# A helical minibinder against a Clp R domain-containing protein

Target, a Clp R domain-containing protein (possibly a single domain of it): MFDRFTENAIKAIELAQKETICLGHNLVGTEMILLGLIGEGTNIAAKAFESMGIGLNDARVEVDNKLYMILGYSYPKRKKAIGKCSGIVEVEIPFTSNAKRIIEMSIEEAQKHVPRLDLSRHSYIGTEHLLISLLLPNGGGLAIDVLEELGVDPSNILQASVATIYCML

Starting binder, 67 residues: QREEQLRLAEQPLADVRARRRRRREGGELSEEQEAAFILLERLLELMIELYRSNPPSAAARFSPFSF

Predicted structure:
Amino acid sequence: MFDRFTENAIKAIELAQKETICLGHNLVGTEMILLGLIGEGTNIAAKAFESMGIGLNDARVEVDNKLYMILGYSYPKRKKAIGKCSGIVEVEIPFTSNAKRIIEMSIEEAQKHVPRLDLSRHSYIGTEHLLISLLLPNGGGLAIDVLEELGVDPSNILQASVATIYCML
Amino acid sequence: QREEQLRLAEQPLADVRARRRRRREGGELSEEQEAAFILLERLLELMIELYRSNPPSAAARFSPFSF
């Protein structure tokens, strides 16, 4: 149900699914949505990471480490699975329950940005709404653990985003 | 000190709200600008909520705006 998502938000979700398949997992978690946001590249989360010198590969390594601690997969196994997925992303990969909740929360966040006067229009969900829902209390799950291991507190991302938007006004 | 860090997060929110109100009263607030103010206020509210839910430790004594 991504028909009200912006092109950049859809790309972030597609990248999250691609990362999931490439790492040999069968459920898209919040950590994969985080990788999708970073990989999309144009959103405020990706820009905040860039400003901190943290790239997509850094985040991938930490996702791999966290999943290894939970699931016991080794890096060589994941590398082989990644090679298998390089040519095809045609199967819709289901989301974890926490990732579904993040997506639903992002829809609610987007509706707060649509003026009430435009009642004939649905809210469009952008990458900023996905980011906000990941950072809400009890929202991000493993994605928050990945951030913490990278030395990135949720408040650091919010601070960088606030500074960017504040300067545009 | 904890109270001071909450005030450092709350002051920008109060400033943003005051700025938005002044622009609306002056008729100088486009729909795009209003959306940006709403997003900014929401991000600041989240920062305050996170501080209240997970108060910073001694290692997190710096202002959230020091970066």

The site was a mostly helical surface of the target, with a nonpolar stretch formed by I132, L158, V162, I165, Y166 and L169, and acidic E109 and E128 nearby. The starting binder laid its second helix along this stretch, while its first helix reached target Y166. All structures and binding outcomes here came from computation rather than experiment.

In each round, a script mutated the best design so far, called the reference. Mutations were carried forward only when the variant replaced it.

## Round 1: R42K+L44F+F67L

Binder R42 formed a salt bridge with target E109, L44 rested on target V162, and F67 had no lasting contact. In the presence of R42K+L44F+F67L, predicted binding appeared diminished.

K42 lay against target H113 and I132 without the salt bridge, F44 stayed on V162, and L67 reached Q159 and A163. The binder shifted, and its R19 lost a hydrogen bond to target Y166. The lost polar interactions may have outweighed the added packing.

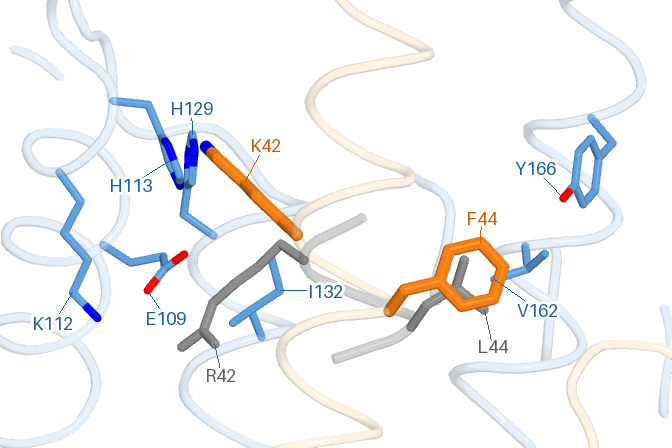
R42K and L44F near target E109, H113, I132 and V162, with old side chains gray, new ones orange and target residues blue. Dashes in these pictures mark polar contacts in a single prediction; only those that persist from model to model count as bonds in the text.

## Round 2: Q33F+R42L

Binder Q33 grazed target L169, and R42, on the same helix, paired with target E109. Q33F+R42L appeared detrimental to modelled binding.

The variant could not be placed reliably. Leucine cannot form a salt bridge, which offered a plausible explanation, although Q33F may have contributed.

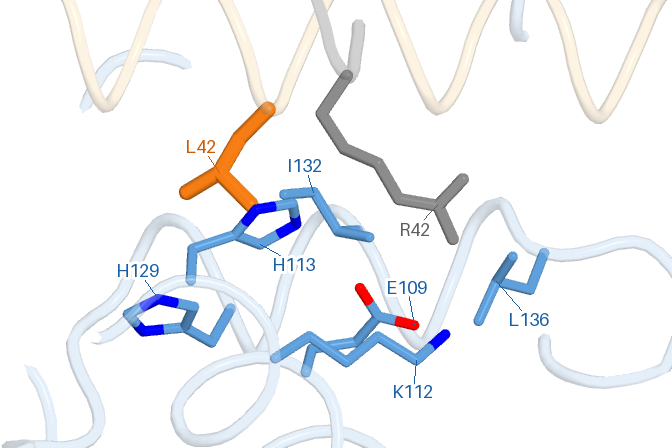
R42L near target E109, H113 and I132.

## Round 3: P12Q

Binder P12 sat in the first helix with no persistent target contact. The P12Q variant was predicted to bind better, and it became the reference.

Q12 brushed target V162. Elsewhere, binder Y51 gained contact with target S155, and binder E49 left target P137. Proline lacks the backbone hydrogen used in helical hydrogen bonds, so the benefit may have come more from a regular helix than from glutamine's light contact.

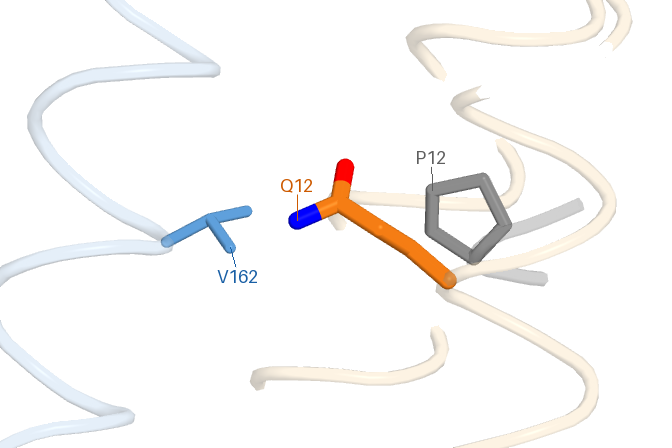
P12Q near target V162.

## Round 4: R42K+L43I+S53W

Binder R42 paired with target E109, leaned on H113 and lay near the like charge of K112. Binder L43 sat among target I132, S161 and V162, while loop residue S53 grazed target P137. Given R42K+L43I+S53W, binding was expected to be diminished.

K42 kept the salt bridge but not the H113 contact, I43 exchanged S161 for L158, and W53 found no steady partner. Binder L46 also lost target I132. Charge pairing alone seemed insufficient, and isoleucine's branching near the backbone may have disturbed the fit.

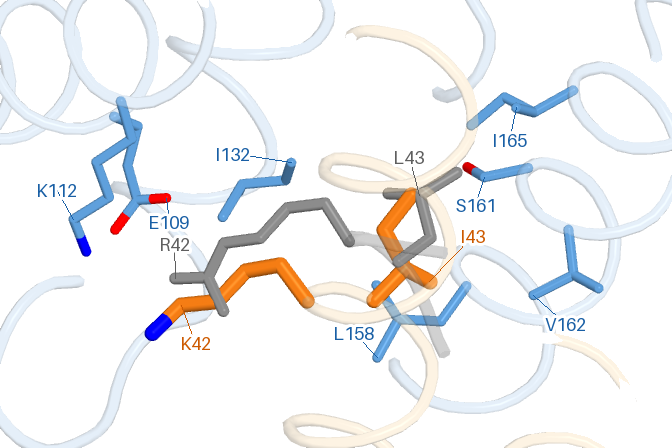
L43I and R42K near target E109, I132, L158 and V162.

## Round 5: A58M

Binder A58, in a loop, lightly touched target D153. Once A58M was made, the computed interaction was about the same as in the reference, which was retained.

M58 made no stable contact, so its extra bulk probably went unused. Binder L46 and L50 gained contacts with target L135 and P154, respectively, without evident benefit.

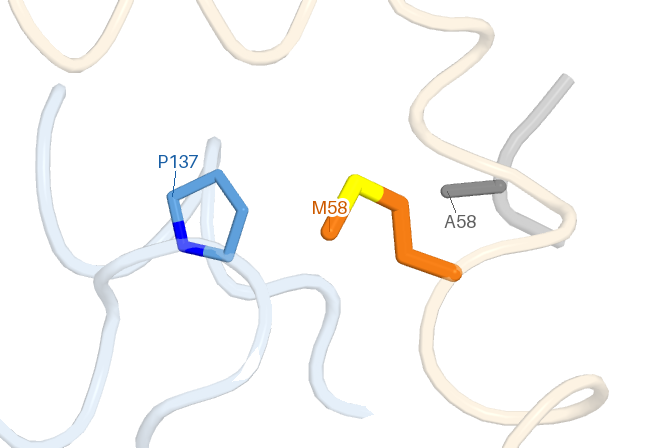
A58M near target P137, with the old binder laid onto the new pose.

## Round 6: A36M+L40E+L46Y

On the binder's second helix, A36 skimmed target I165 and L169, L40 covered V162, I165 and Y166, and L46 met I132, L136 and L158. The binder carrying A36M+L40E+L46Y fell far below the reference in predicted binding.

No dependable binding arrangement emerged. Glutamate would have brought a charge against nonpolar surface, and tyrosine may have crowded its neighbors, but the mutations were not tested separately.

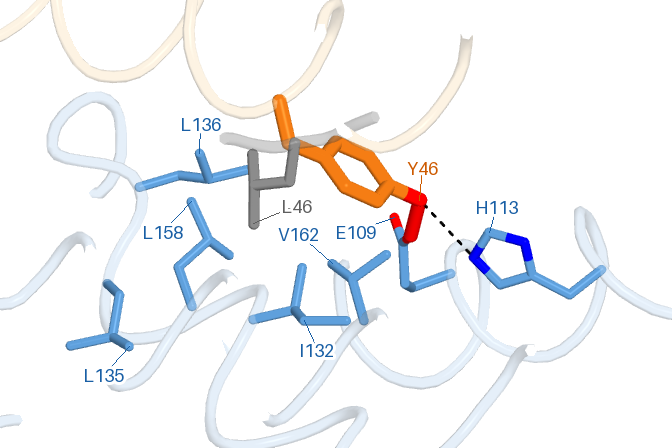
L46Y near target I132, L136 and L158.

## Round 7: R19E+L43A

Binder R19 now only grazed target Y166, whereas L43 was seated against target I132, S161 and V162. In the presence of R19E+L43A, modelled binding appeared diminished.

E19 had no steady contact, and A43 only just reached target L158 and V162. The binder moved, its V16 leaving target Y166 and its L46 gaining L135. Alanine probably left a central space underfilled, though the charge reversal could also have mattered.

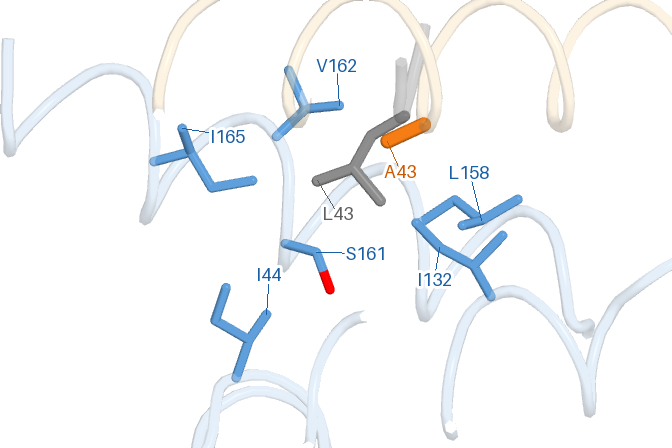
L43A near target I132, L158, S161 and V162.

## Round 8: L40V+L43S

Binder L40 lay over target V162, I165 and Y166, a helical turn from L43 and its target partners I132, S161 and V162. L40V+L43S appeared severely detrimental to predicted binding.

In a shifted pose, V40 kept V162 and I165, while S43 merely brushed L158 and V162. As in round 7, shortening residue 43 accompanied a loss, and serine's hydroxyl probably suited these nonpolar surroundings poorly.

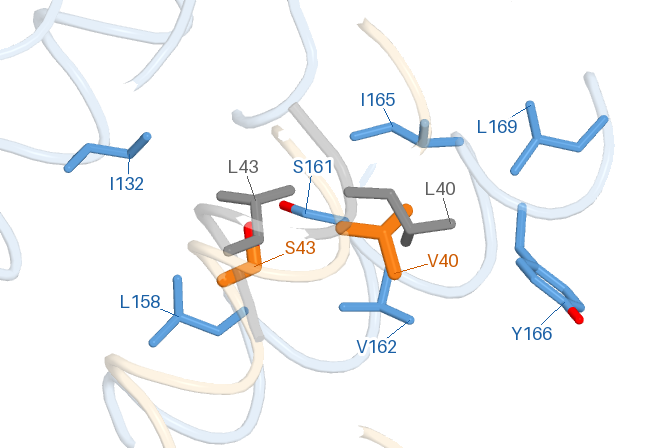
L40V and L43S near target L158, V162, I165 and Y166.

## Round 9: L39P+L46F

Binder L39 rested against target E128 and I165, and binder L46 against I132, L136 and L158. The L39P+L46F variant was predicted to bind far worse.

Its position on the target was uncertain. Proline may have distorted the main binding helix. An aromatic residue at 46 had also featured in the large loss of round 6, so crowding was another possibility.

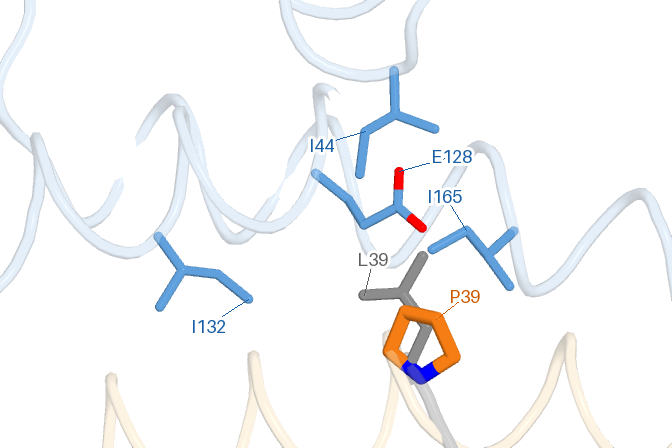
L39P near target E128 and I165, with the variant laid onto the earlier design's pose.

## Round 10: E49D

Binder E49, late in the second helix, no longer had a steady target contact. Given E49D, expected binding was essentially unaltered, and the reference stood.

D49 was likewise unengaged, although the pose shifted. Shortening a free side chain while keeping its charge apparently mattered little.

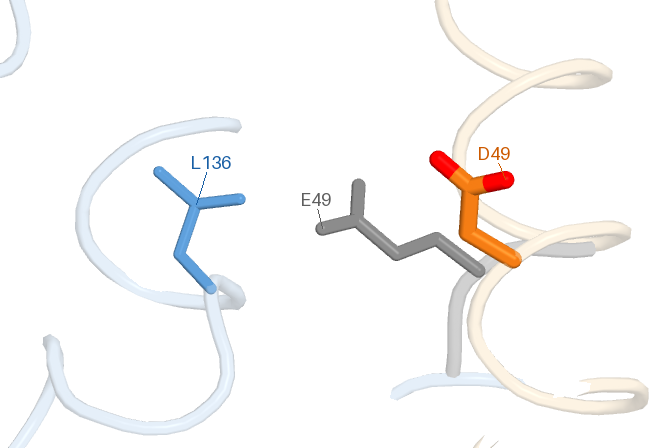
E49D near target L136.

## Round 11: A36L+L40A+F62Y

Binder A36 scarcely reached target I165 and L169, L40 covered target V162, I165 and Y166, and loop residue F62 grazed target E148. Once A36L+L40A+F62Y was made, the predicted interaction was strengthened, and all three mutations entered the reference.

L36 nestled against target I165, M168 and L169, A40 retained only I165, and Y62 had no lasting contact. The binder shifted, bringing its L50 onto target P154. Moving bulk one turn along the helix may have improved the seating, though no single mutation could be credited.

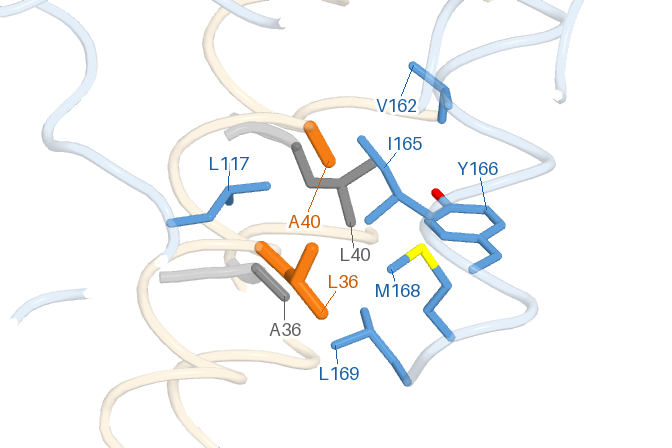
L40A and A36L near target I165, M168 and L169.

## Round 12: Q5K+Q11R+L39T

Binder Q5 and Q11, in the first helix, had no regular partners, while L39 contacted target E128 and I165. The binder carrying Q5K+Q11R+L39T roughly matched the reference in computed binding and was not kept.

K5 and R11 stayed unengaged, and T39 preserved both contacts, suggesting that a smaller, partly polar residue could serve there. The pose shifted, and binder L50 lost target P154.

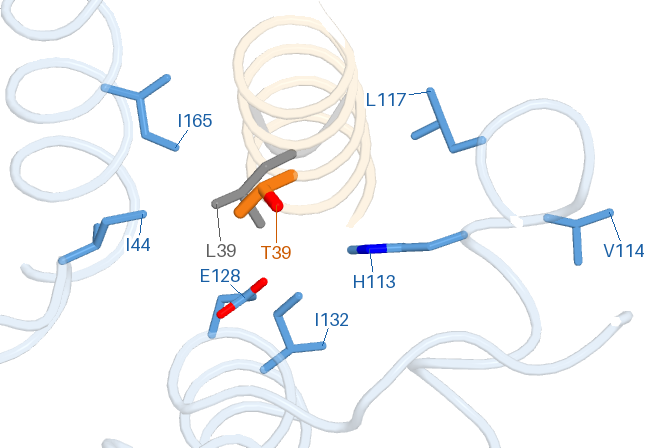
L39T near target I44, E128 and I165.

## Round 13: S63N+F65M

Binder S63 and F65 lay in the terminal loop without steady target contacts. In the presence of S63N+F65M, predicted binding appeared unaffected, and the reference remained.

Both new residues brushed target N98, perhaps too lightly to matter. Binder Q12 gained a hydrogen bond to target Q159, which brought no evident advantage.

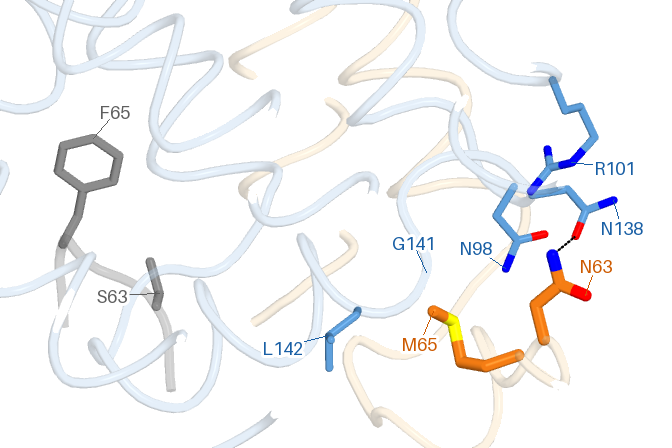
F65M and S63N near target N98 and R101, with the old binder laid onto the new pose.

## Round 14: G26A+M47L

Binder G26, in the first helix, had no sustained contact, and M47, in the second, lay against target L158 and Q159. G26A+M47L appeared beneficial to modelled binding, and the variant became the reference.

L47 kept both partners and added target S155, while A26 remained off the interface. Leucine may have fitted more snugly, alanine may have steadied the helix by replacing flexible glycine, or both.

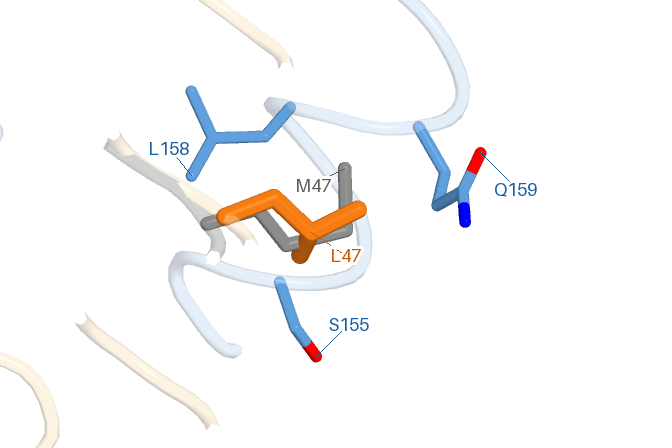
M47L near target S155, L158 and Q159.

## Round 15: Q1S+Q33E+L39T

Binder Q1 had no stable partner, Q33 grazed target L169, and L39 met target E128 and I165. The Q1S+Q33E+L39T variant was predicted to bind about as well as the reference and was not adopted.

S1 stayed free, E33 settled against L169, and T39 again preserved leucine's contacts. Binder R42 gained packing with target E109 and I132. The contacts did not explain why no improvement followed.

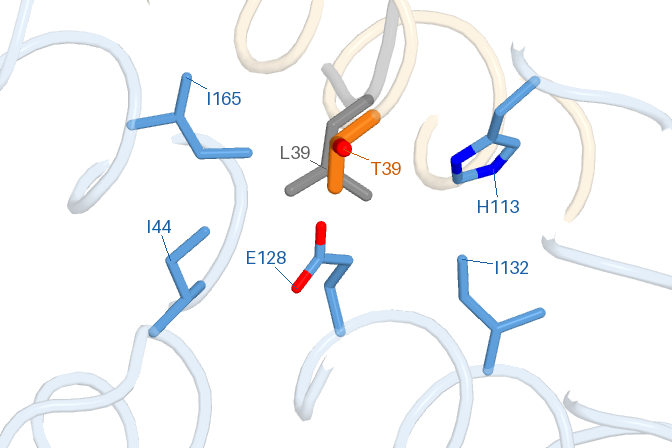
L39T near target E128, I132 and I165.

## Round 16: L50Y

Binder L50, near the end of the second helix, rested on target P154 and S155. Given L50Y, expected binding was about the same, and leucine was retained.

Y50 touched the same residues, suggesting that this edge of the site had room for a ring but did not reward it.

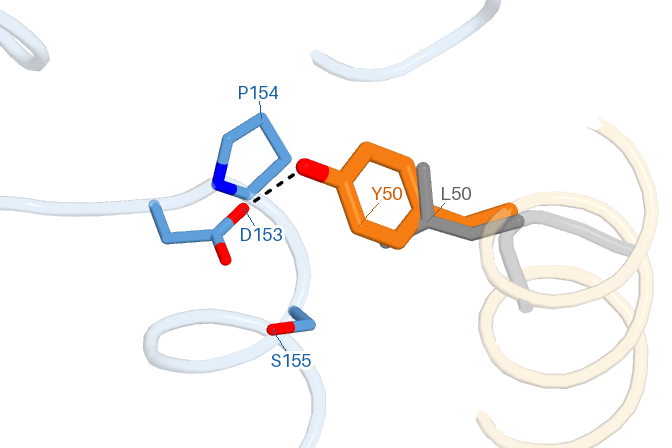
L50Y near target D153, P154 and S155.

## The resulting design and the target's preferences

The best design was the reference established in round 14: QREEQLRLAEQQLADVRARRRRRREAGELSEEQEALFILAERLLELLIELYRSNPPSAAARYSPFSF

It carried P12Q+G26A+A36L+L40A+M47L+F62Y and was predicted to bind far better than the start, with a confidently modelled interface.

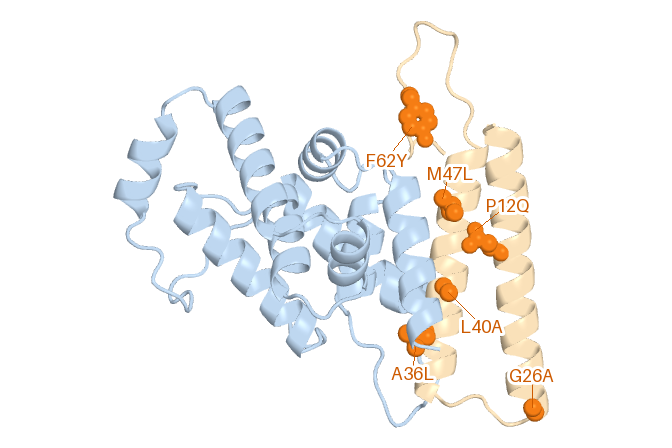
The final complex, with the target pale blue, the binder pale orange and side chains that differ from the start as orange spheres.

The predictions favored an unbroken helix presenting leucines to the target's nonpolar stretch. Binder L43 and L46 met target I132 and L158 at the center, with binder L44 on V162 and binder L47 on S155, L158 and Q159. Toward target I165, M168 and L169, the preferred combination was a large nonpolar residue at binder position 36 and a small one at 40. Binder R42 supplied the salt bridge to target E109, and every variant replacing it fared worse, though each carried other mutations. The first helix added support, with Q12 hydrogen-bonded to target Q159 and V16 against target Y166.

Threonine at binder position 39, aspartate at 49 and tyrosine at 50 were tolerated, and changes confined to the terminal loop offered little. With the caution that these mutations came in combinations, the predictions argued against a small or polar residue at 43, a negative charge at 40, an aromatic ring at 46 and proline within the binding helix.